# Side-chain replacements in an antibody Fv against a bacterial plasmid stabilization protein

Target, the plasmid stabilization protein: MDKVAKALKKFSAGEQSKIKKLLIRLKTGVLKDLDLKKLKGYDDIFRVRKGKIRILYKVNENNEIYILAIERRSDNIYNLK

Starting antibody Fv: VH: QVQLQESGPGLVKPSETLSLTCTVSGFSVSRSWWHWVRQAPGKGLEWLGVIAPGGITYYNTPFTSRLTISVDTSKNQFSLKLSSVTAADTAVYYCARQVRLSIEHWGQGTLVTVSS VL: EIVLTQSPDFQSVTPKEKVTITCRASQSVSQSLHWYQQKPDQSPKLLIKHADTLASGIPSRFSGSGSGTDFTLTINSLEAEDAATYYCQQLYDQIATFGQGTKLEIK

Here is the predicted structure of the unmutated complex.
């Protein structure tokens, strides 16, 4: 079970559906209406926000996306370990 | 080291198809997002479109009916075809590579003149 | 279709002065706004990526700020070599657009 599937288990079925659609949008670059920011101090780590859901991800030089964390906004998502 | 080089005819007749190729060195053309941008003489930069891994393309709205971007993995090239050209399509054409969600590596550009 | 409007279109400035160029997006692009420098007969050169991050090899006198719809490129102590045209560019939703450009001349 990959890191994304494990992270999704803490969310409701409705939230999981929204997160899965958001992950597809990240992979395909469909970012309209998303709050996207690069993390200060990192060249390759980004955060996208939709409602209370925040996703931290790494983008390599080939624009391939690796999910680092999926959390609600009240969580401390910036601990990158 | 990634290098991009545009090539193709410098002169194209009105109503014909403009066809350009970008040769990629030092990197696989199948693994990145590749952009075409042009600049008419004395004018600003105009984004044309992009091709992503898997052959997925996105085109600037005015060009959706005339523009085709494609990849040839055997030659490590990607290409632009712009149909039904007019003098307004005279420009320097650049190919470019997207790195971490920004356009970073640019070819030197090639001038294409549309004239009878 | 996201339109980027730069201000000013043209600016003539004295060396060592601070220069500010603005870019306004017709709708939010979050931080997906980049700045390019282009000198005559050259390809564009990336200066600032993701609104505020210096590209590799770019002098620290260049900086960027902003998020959403309003963005600024700042040159803190202008040098003669900074005479060029500057473009903002958004890459928010696969369909990129460029601003119209700001031509910067040195007095």

The site spans target K27 to K38, which runs from a helix through a loop into a strand, along with D43 to F46 and Y57 to E64. The light chain mostly faces the first stretch, while heavy CDR-H3 lies against V59 to N63.

All structures and binding changes here are computed predictions, not observations. Binder residues are labelled heavy or light, and numbering is sequential along each chain. Each trial starts from the current lead, the best design so far.

## Trial 1: light H50I

Light H50, in CDR-L2, rests against target K38 and F46. With H50I in place, predicted binding is weaker than for the starting design, which remains the lead.

Isoleucine touches the same residues, but heavy R97 and Q98 lose hydrogen bonds to target N62 and N63. A branched side chain in place of a flat ring may shift how the whole Fv sits.

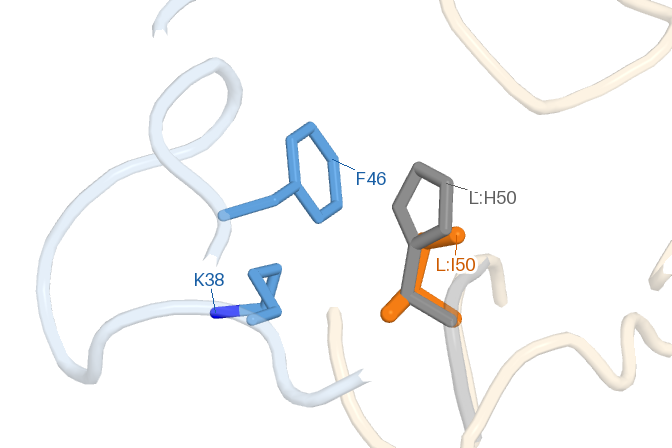
Light H50I beside target K38 and F46, with the old side chain gray, the new one orange and target residues blue. Dashes in these pictures mark polar contacts in a single prediction; the text goes by what most predictions agree on, which may be fewer bonds.

## Trial 2: light Q94Y

Light Q94, in CDR-L3, lies against target loop residues G29 and V30. Predicted affinity after Q94Y is greatly reduced, and glutamine stays.

The model cannot place this binder reliably, so there are no contacts to explain the result. The loop may lack room for a bulky ring.

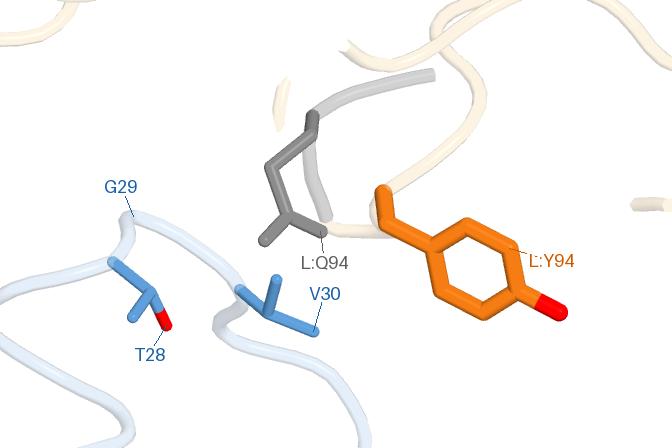
Light Q94Y with target T28, G29 and V30.

## Trial 3: light I95P

Light I95, also in CDR-L3, makes no consistent contact with the target. I95P leaves the binder's predicted hold tighter, and this design becomes the current lead.

Proline makes no consistent contact either. Light D93 even loses its hydrogen bond to the target L31 backbone, and light Q94 loses its packing against G29 and V30. Contacts therefore do not explain the gain, but proline restricts the backbone and may favor a useful loop shape.

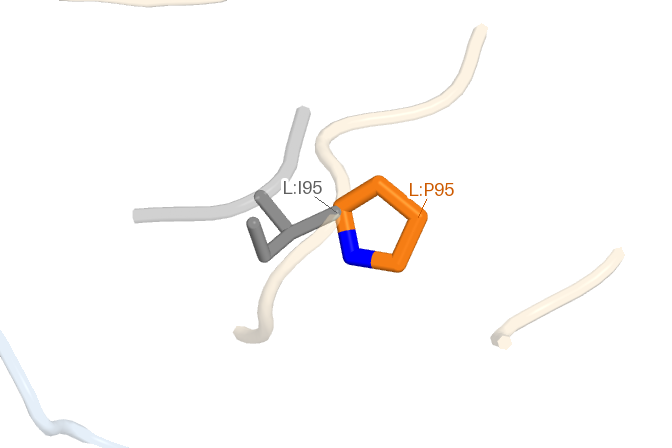
Light I95P, with no target residue near enough to draw.

## Trial 4: heavy V99K

Heavy V99, in CDR-H3, leans on target E61. With V99K in place, the binder is predicted to underperform the current lead, so valine stays.

Lysine keeps the contact and adds a salt bridge to E61. That pairing may not repay the cost of desolvating and ordering a long side chain, or valine's branching may support the loop.

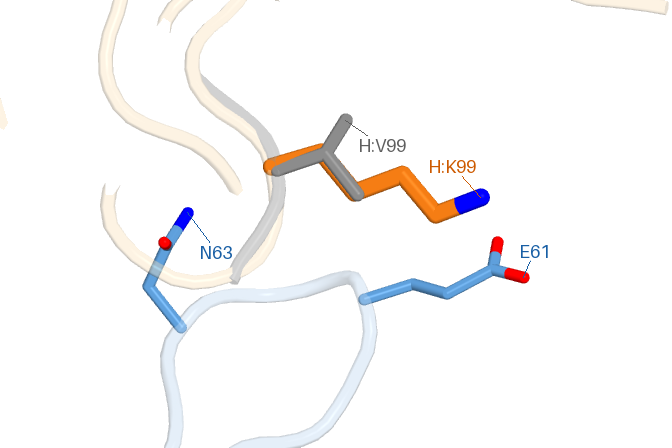
Heavy V99K with target E61 and N63.

## Trial 5: light Y92T

Light Y92, in CDR-L3, hydrogen-bonds to the backbone of target L31, D33 and L34 and nestles against L31, K32 and L34. With Y92T in place, modelled binding is weaker than for the current lead, which is kept.

Threonine reaches only L31, through packing and a bond between backbones, and heavy L101 loses contact with target V59. The short side chain probably cannot deliver its hydroxyl as far into the target loop.

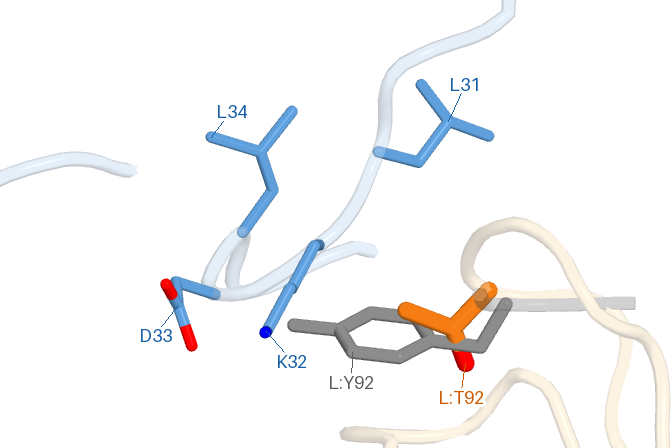
Light Y92T with target L31, K32, D33 and L34.

## Trial 6: heavy R31K

Heavy R31, in CDR-H1, forms a salt bridge with target E64. Computed affinity after R31K is reduced, and arginine stays.

Lysine gives up the bridge and settles against target N62. Heavy S32 gains a hydrogen bond to N63, but heavy R97 and Q98 lose side-chain bonds to N62 and N63. The loss may reflect this wider rearrangement as much as the missing bridge.

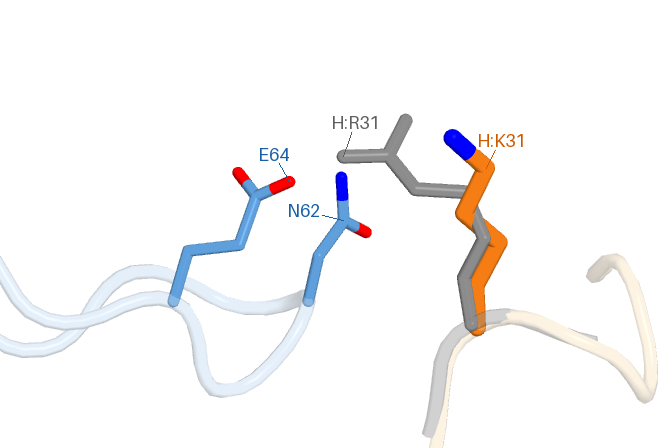
Heavy R31K with target N62 and E64.

## Trial 7: light Y92P

Proline now replaces light Y92, whose ring and hydroxyl engage the target loop from L31 to L34. Y92P leaves the predicted hold looser than the current lead's and is dropped.

Proline touches target L31 and L36 but makes no hydrogen bonds to the loop. Heavy W33 gains contact with G29, while heavy R97 and Q98 lose bonds to N62 and N63. The added packing apparently cannot replace the polar contacts.

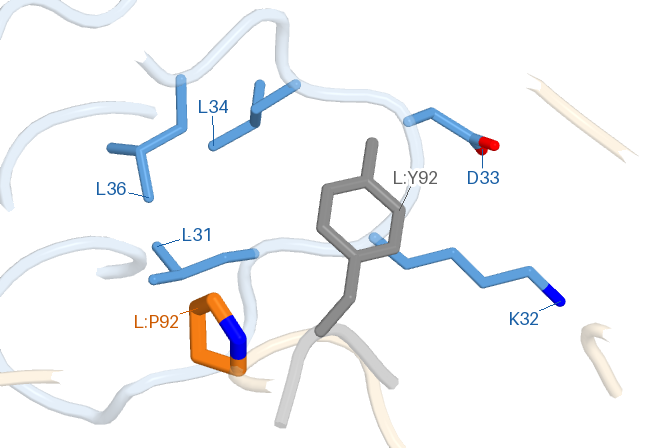
Light Y92P with target L31 to L34 and L36.

## Trial 8: heavy R100N

Heavy R100, in CDR-H3, lies along target D44, V59, N60 and E61. Its side chain hydrogen-bonds to the V59 backbone, and its own backbone bonds to N63. With R100N in place, the binder is predicted to fall far below the current lead, so arginine stays.

No dependable bound structure emerges. Short, neutral asparagine probably cannot span this surface or complement its acidic residues.

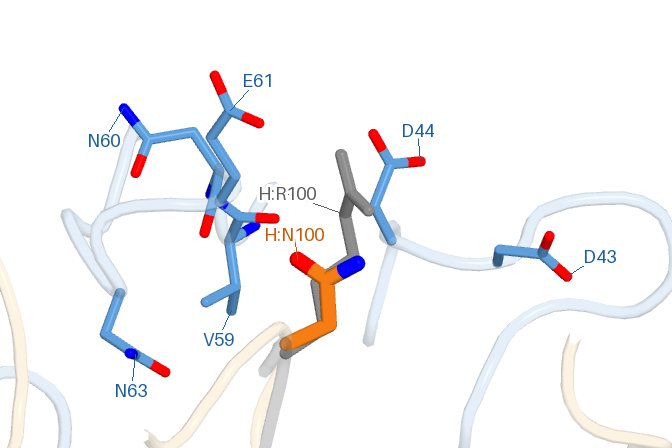
Heavy R100N with target D43, D44, V59 to E61 and N63.

## Trial 9: heavy Q98M

Heavy Q98, in CDR-H3, touches target N63 and hydrogen-bonds to it through both backbone and side chain. With Q98M in place, predicted binding is about the same as for the current lead, which is kept.

Methionine retains the packing and the backbone bond. The side-chain bond thus seems dispensable when a residue of similar length fills the space.

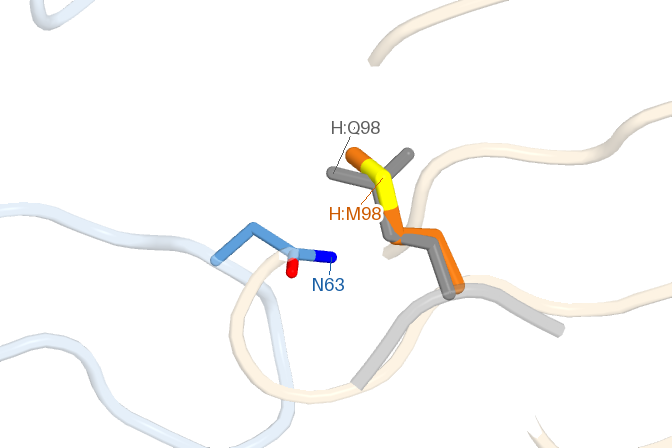
Heavy Q98M with target N63.

## Trial 10: light Y92F

This replacement removes only the hydroxyl with which light Y92 bonds to the backbone of target L31, D33 and L34. Predicted affinity after Y92F is reduced, and tyrosine stays.

The ring still meets L31 and K32, but the hydrogen bonds and the L34 contact disappear. Heavy Q98 also loses a bond to N63, and heavy L101 its contact with V59. This comparison suggests that the hydroxyl itself matters.

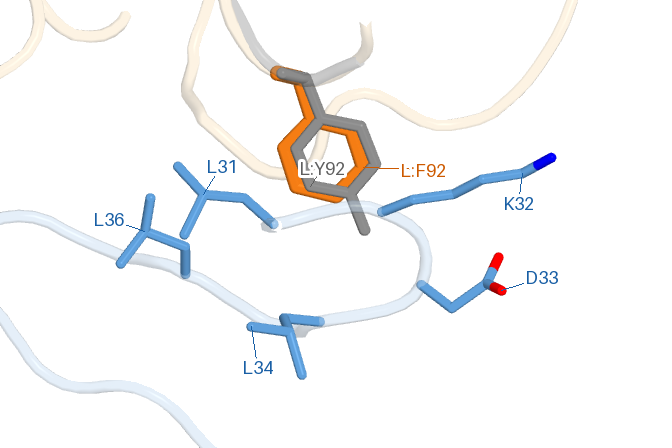
Light Y92F with target L31 to L34 and L36.

## Trial 11: light Q94Y

In the current lead, which carries light P95, light Q94 only grazes target G29. Q94Y leaves the modelled hold tighter and is carried forward.

Tyrosine merely brushes target T28 and G29, so contacts explain little. Yet the same replacement is predicted to be very damaging in trial 2, and the backgrounds differ only by I95P. The neighboring proline plausibly shapes the loop so that the ring fits.

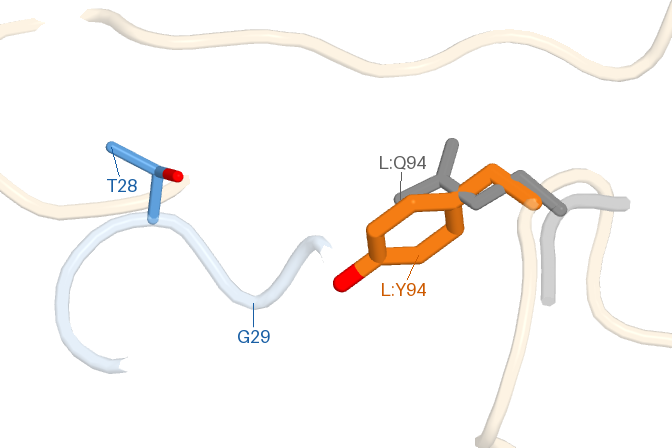
Light Q94Y with target T28 and G29.

## Trial 12: heavy A52L

Heavy A52, in CDR-H2, has no lasting contact with the target. With A52L in place, the binder is predicted to outperform the current lead and takes its place.

Leucine reaches T28 in the target helix. Heavy W33 gains contact with K27 and G29, and light Y92 gains a bond between its backbone and that of L31, although heavy Y58 loses its bond to the T28 backbone. The larger nonpolar side chain probably fills a gap and seats the binder more closely.

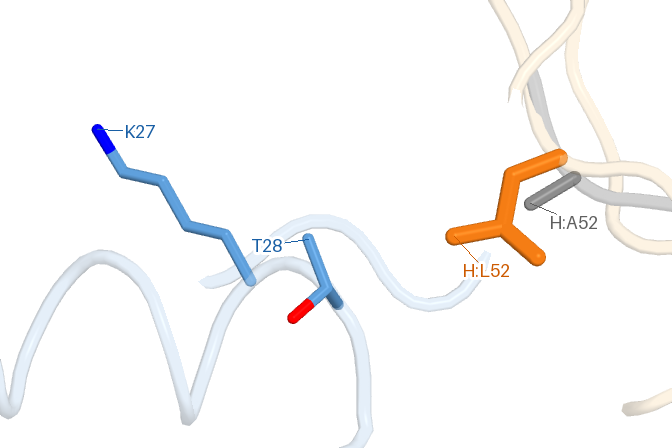
Heavy A52L with target K27 and T28.

## Trial 13: heavy R31K

Heavy R31 still pairs with target E64 in a lead that has acquired light Q94Y + heavy A52L. Computed affinity after R31K is essentially unchanged, and the lead is kept.

Lysine loses the bridge and skims N62, which heavy F27 now touches. Unlike in trial 6, the CDR-H3 hydrogen bonds survive, which may explain the milder result.

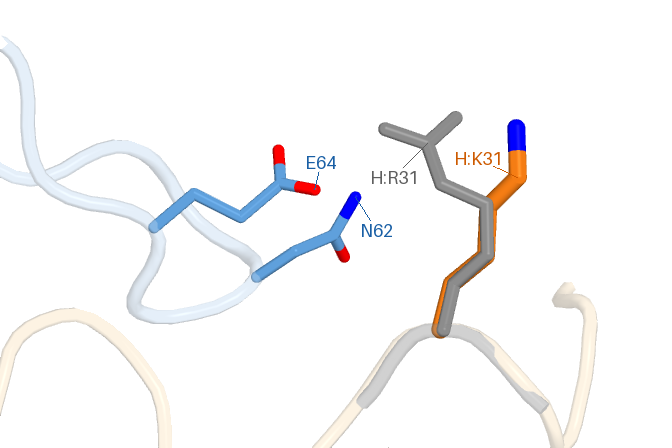
Heavy R31K beside target N62 and E64.

## Trial 14: light D93S

Light D93, in CDR-L3, sits against target K32 without forming a salt bridge. D93S leaves the predicted hold about as it was and is not adopted.

Serine keeps the K32 contact, and heavy F27 gains one with N62. The negative charge appears to add little, despite the nearby lysine.

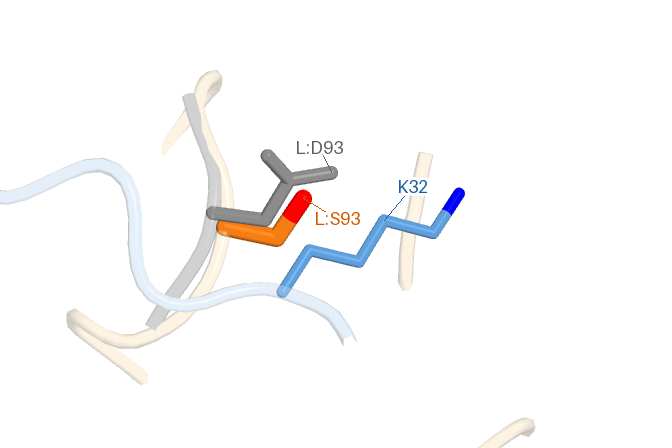
Light D93S with target K32.

## Trial 15: light Y92W

Light Y92 retains its ring and hydroxyl contacts with the target loop, and its backbone now bonds to those of L31 and K32. With Y92W in place, the binder is predicted to underperform the current lead, so tyrosine stays.

Tryptophan covers target L31, K32, L34 and L36 but loses the hydrogen bonds. Light D93 gains a salt bridge to K32, while light S30 loses its packing against L36. A larger ring seems no substitute for a well-placed hydroxyl.

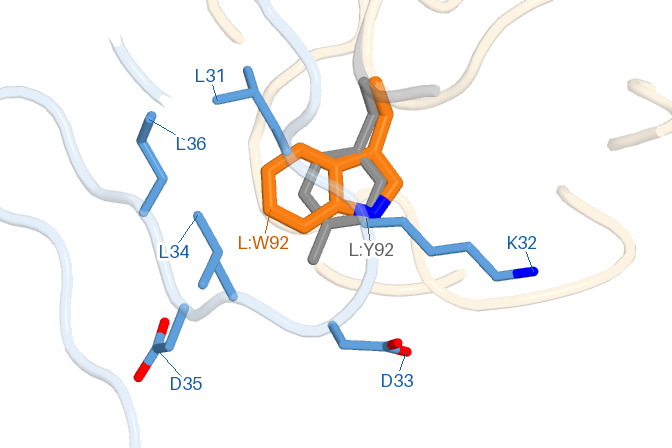
Light Y92W with target L31 to L36.

## Trial 16: heavy R31S

This replacement removes the length and charge that let heavy R31 pair with target E64. With R31S in place, the binder is predicted to roughly match the current lead, which is kept.

Serine makes only glancing contact with N62. Together with trial 13, this suggests that the E64 bridge contributes little in this background.

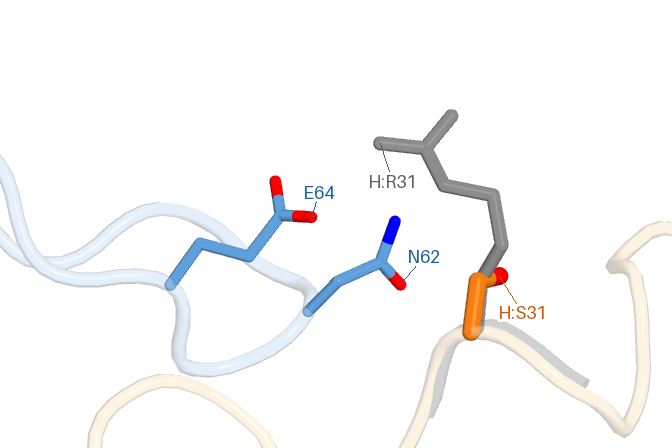
Heavy R31S with target N62 and E64.

## The final design

The best design carries light I95P + light Q94Y + heavy A52L and is predicted to bind far better than the start. In its confidently modelled interface, light Y94 hydrogen-bonds to the target T28 backbone and lies against G29 and V30.

Final sequence: VH: QVQLQESGPGLVKPSETLSLTCTVSGFSVSRSWWHWVRQAPGKGLEWLGVILPGGITYYNTPFTSRLTISVDTSKNQFSLKLSSVTAADTAVYYCARQVRLSIEHWGQGTLVTVSS VL: EIVLTQSPDFQSVTPKEKVTITCRASQSVSQSLHWYQQKPDQSPKLLIKHADTLASGIPSRFSGSGSGTDFTLTINSLEAEDAATYYCQQLYDYPATFGQGTKLEIK

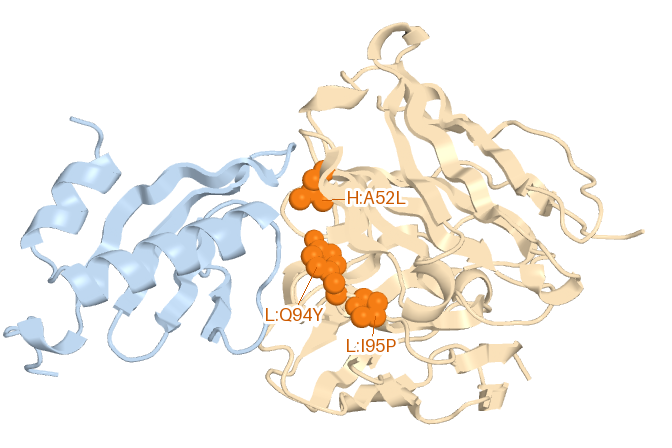
The whole final complex, with the target pale blue, the binder pale orange and side chains that differ from the start as orange spheres.

## What this target wants from a binder

The predictions favor side chains that reach the target's backbone. Light 92 needs tyrosine against the L31 to L34 loop, as threonine, proline, phenylalanine and tryptophan all lack its far-reaching hydroxyl. Heavy 100 favors long, positive arginine across D44 and V59 to E61, though asparagine is the only alternative tried.

Around target T28, the predictions favor leucine at heavy 52 and tyrosine at light 94, the latter with proline at light 95. They disfavor that tyrosine beside the original isoleucine, as well as isoleucine at light 50 and lysine at heavy 99.

Heavy 98 tolerates methionine, light 93 tolerates serine, and heavy 31 tolerates lysine or serine in the final background. Salt bridges alone are a poor guide here: the predictions lean toward close packing, a suitable loop shape and hydrogen bonds to the target's backbone.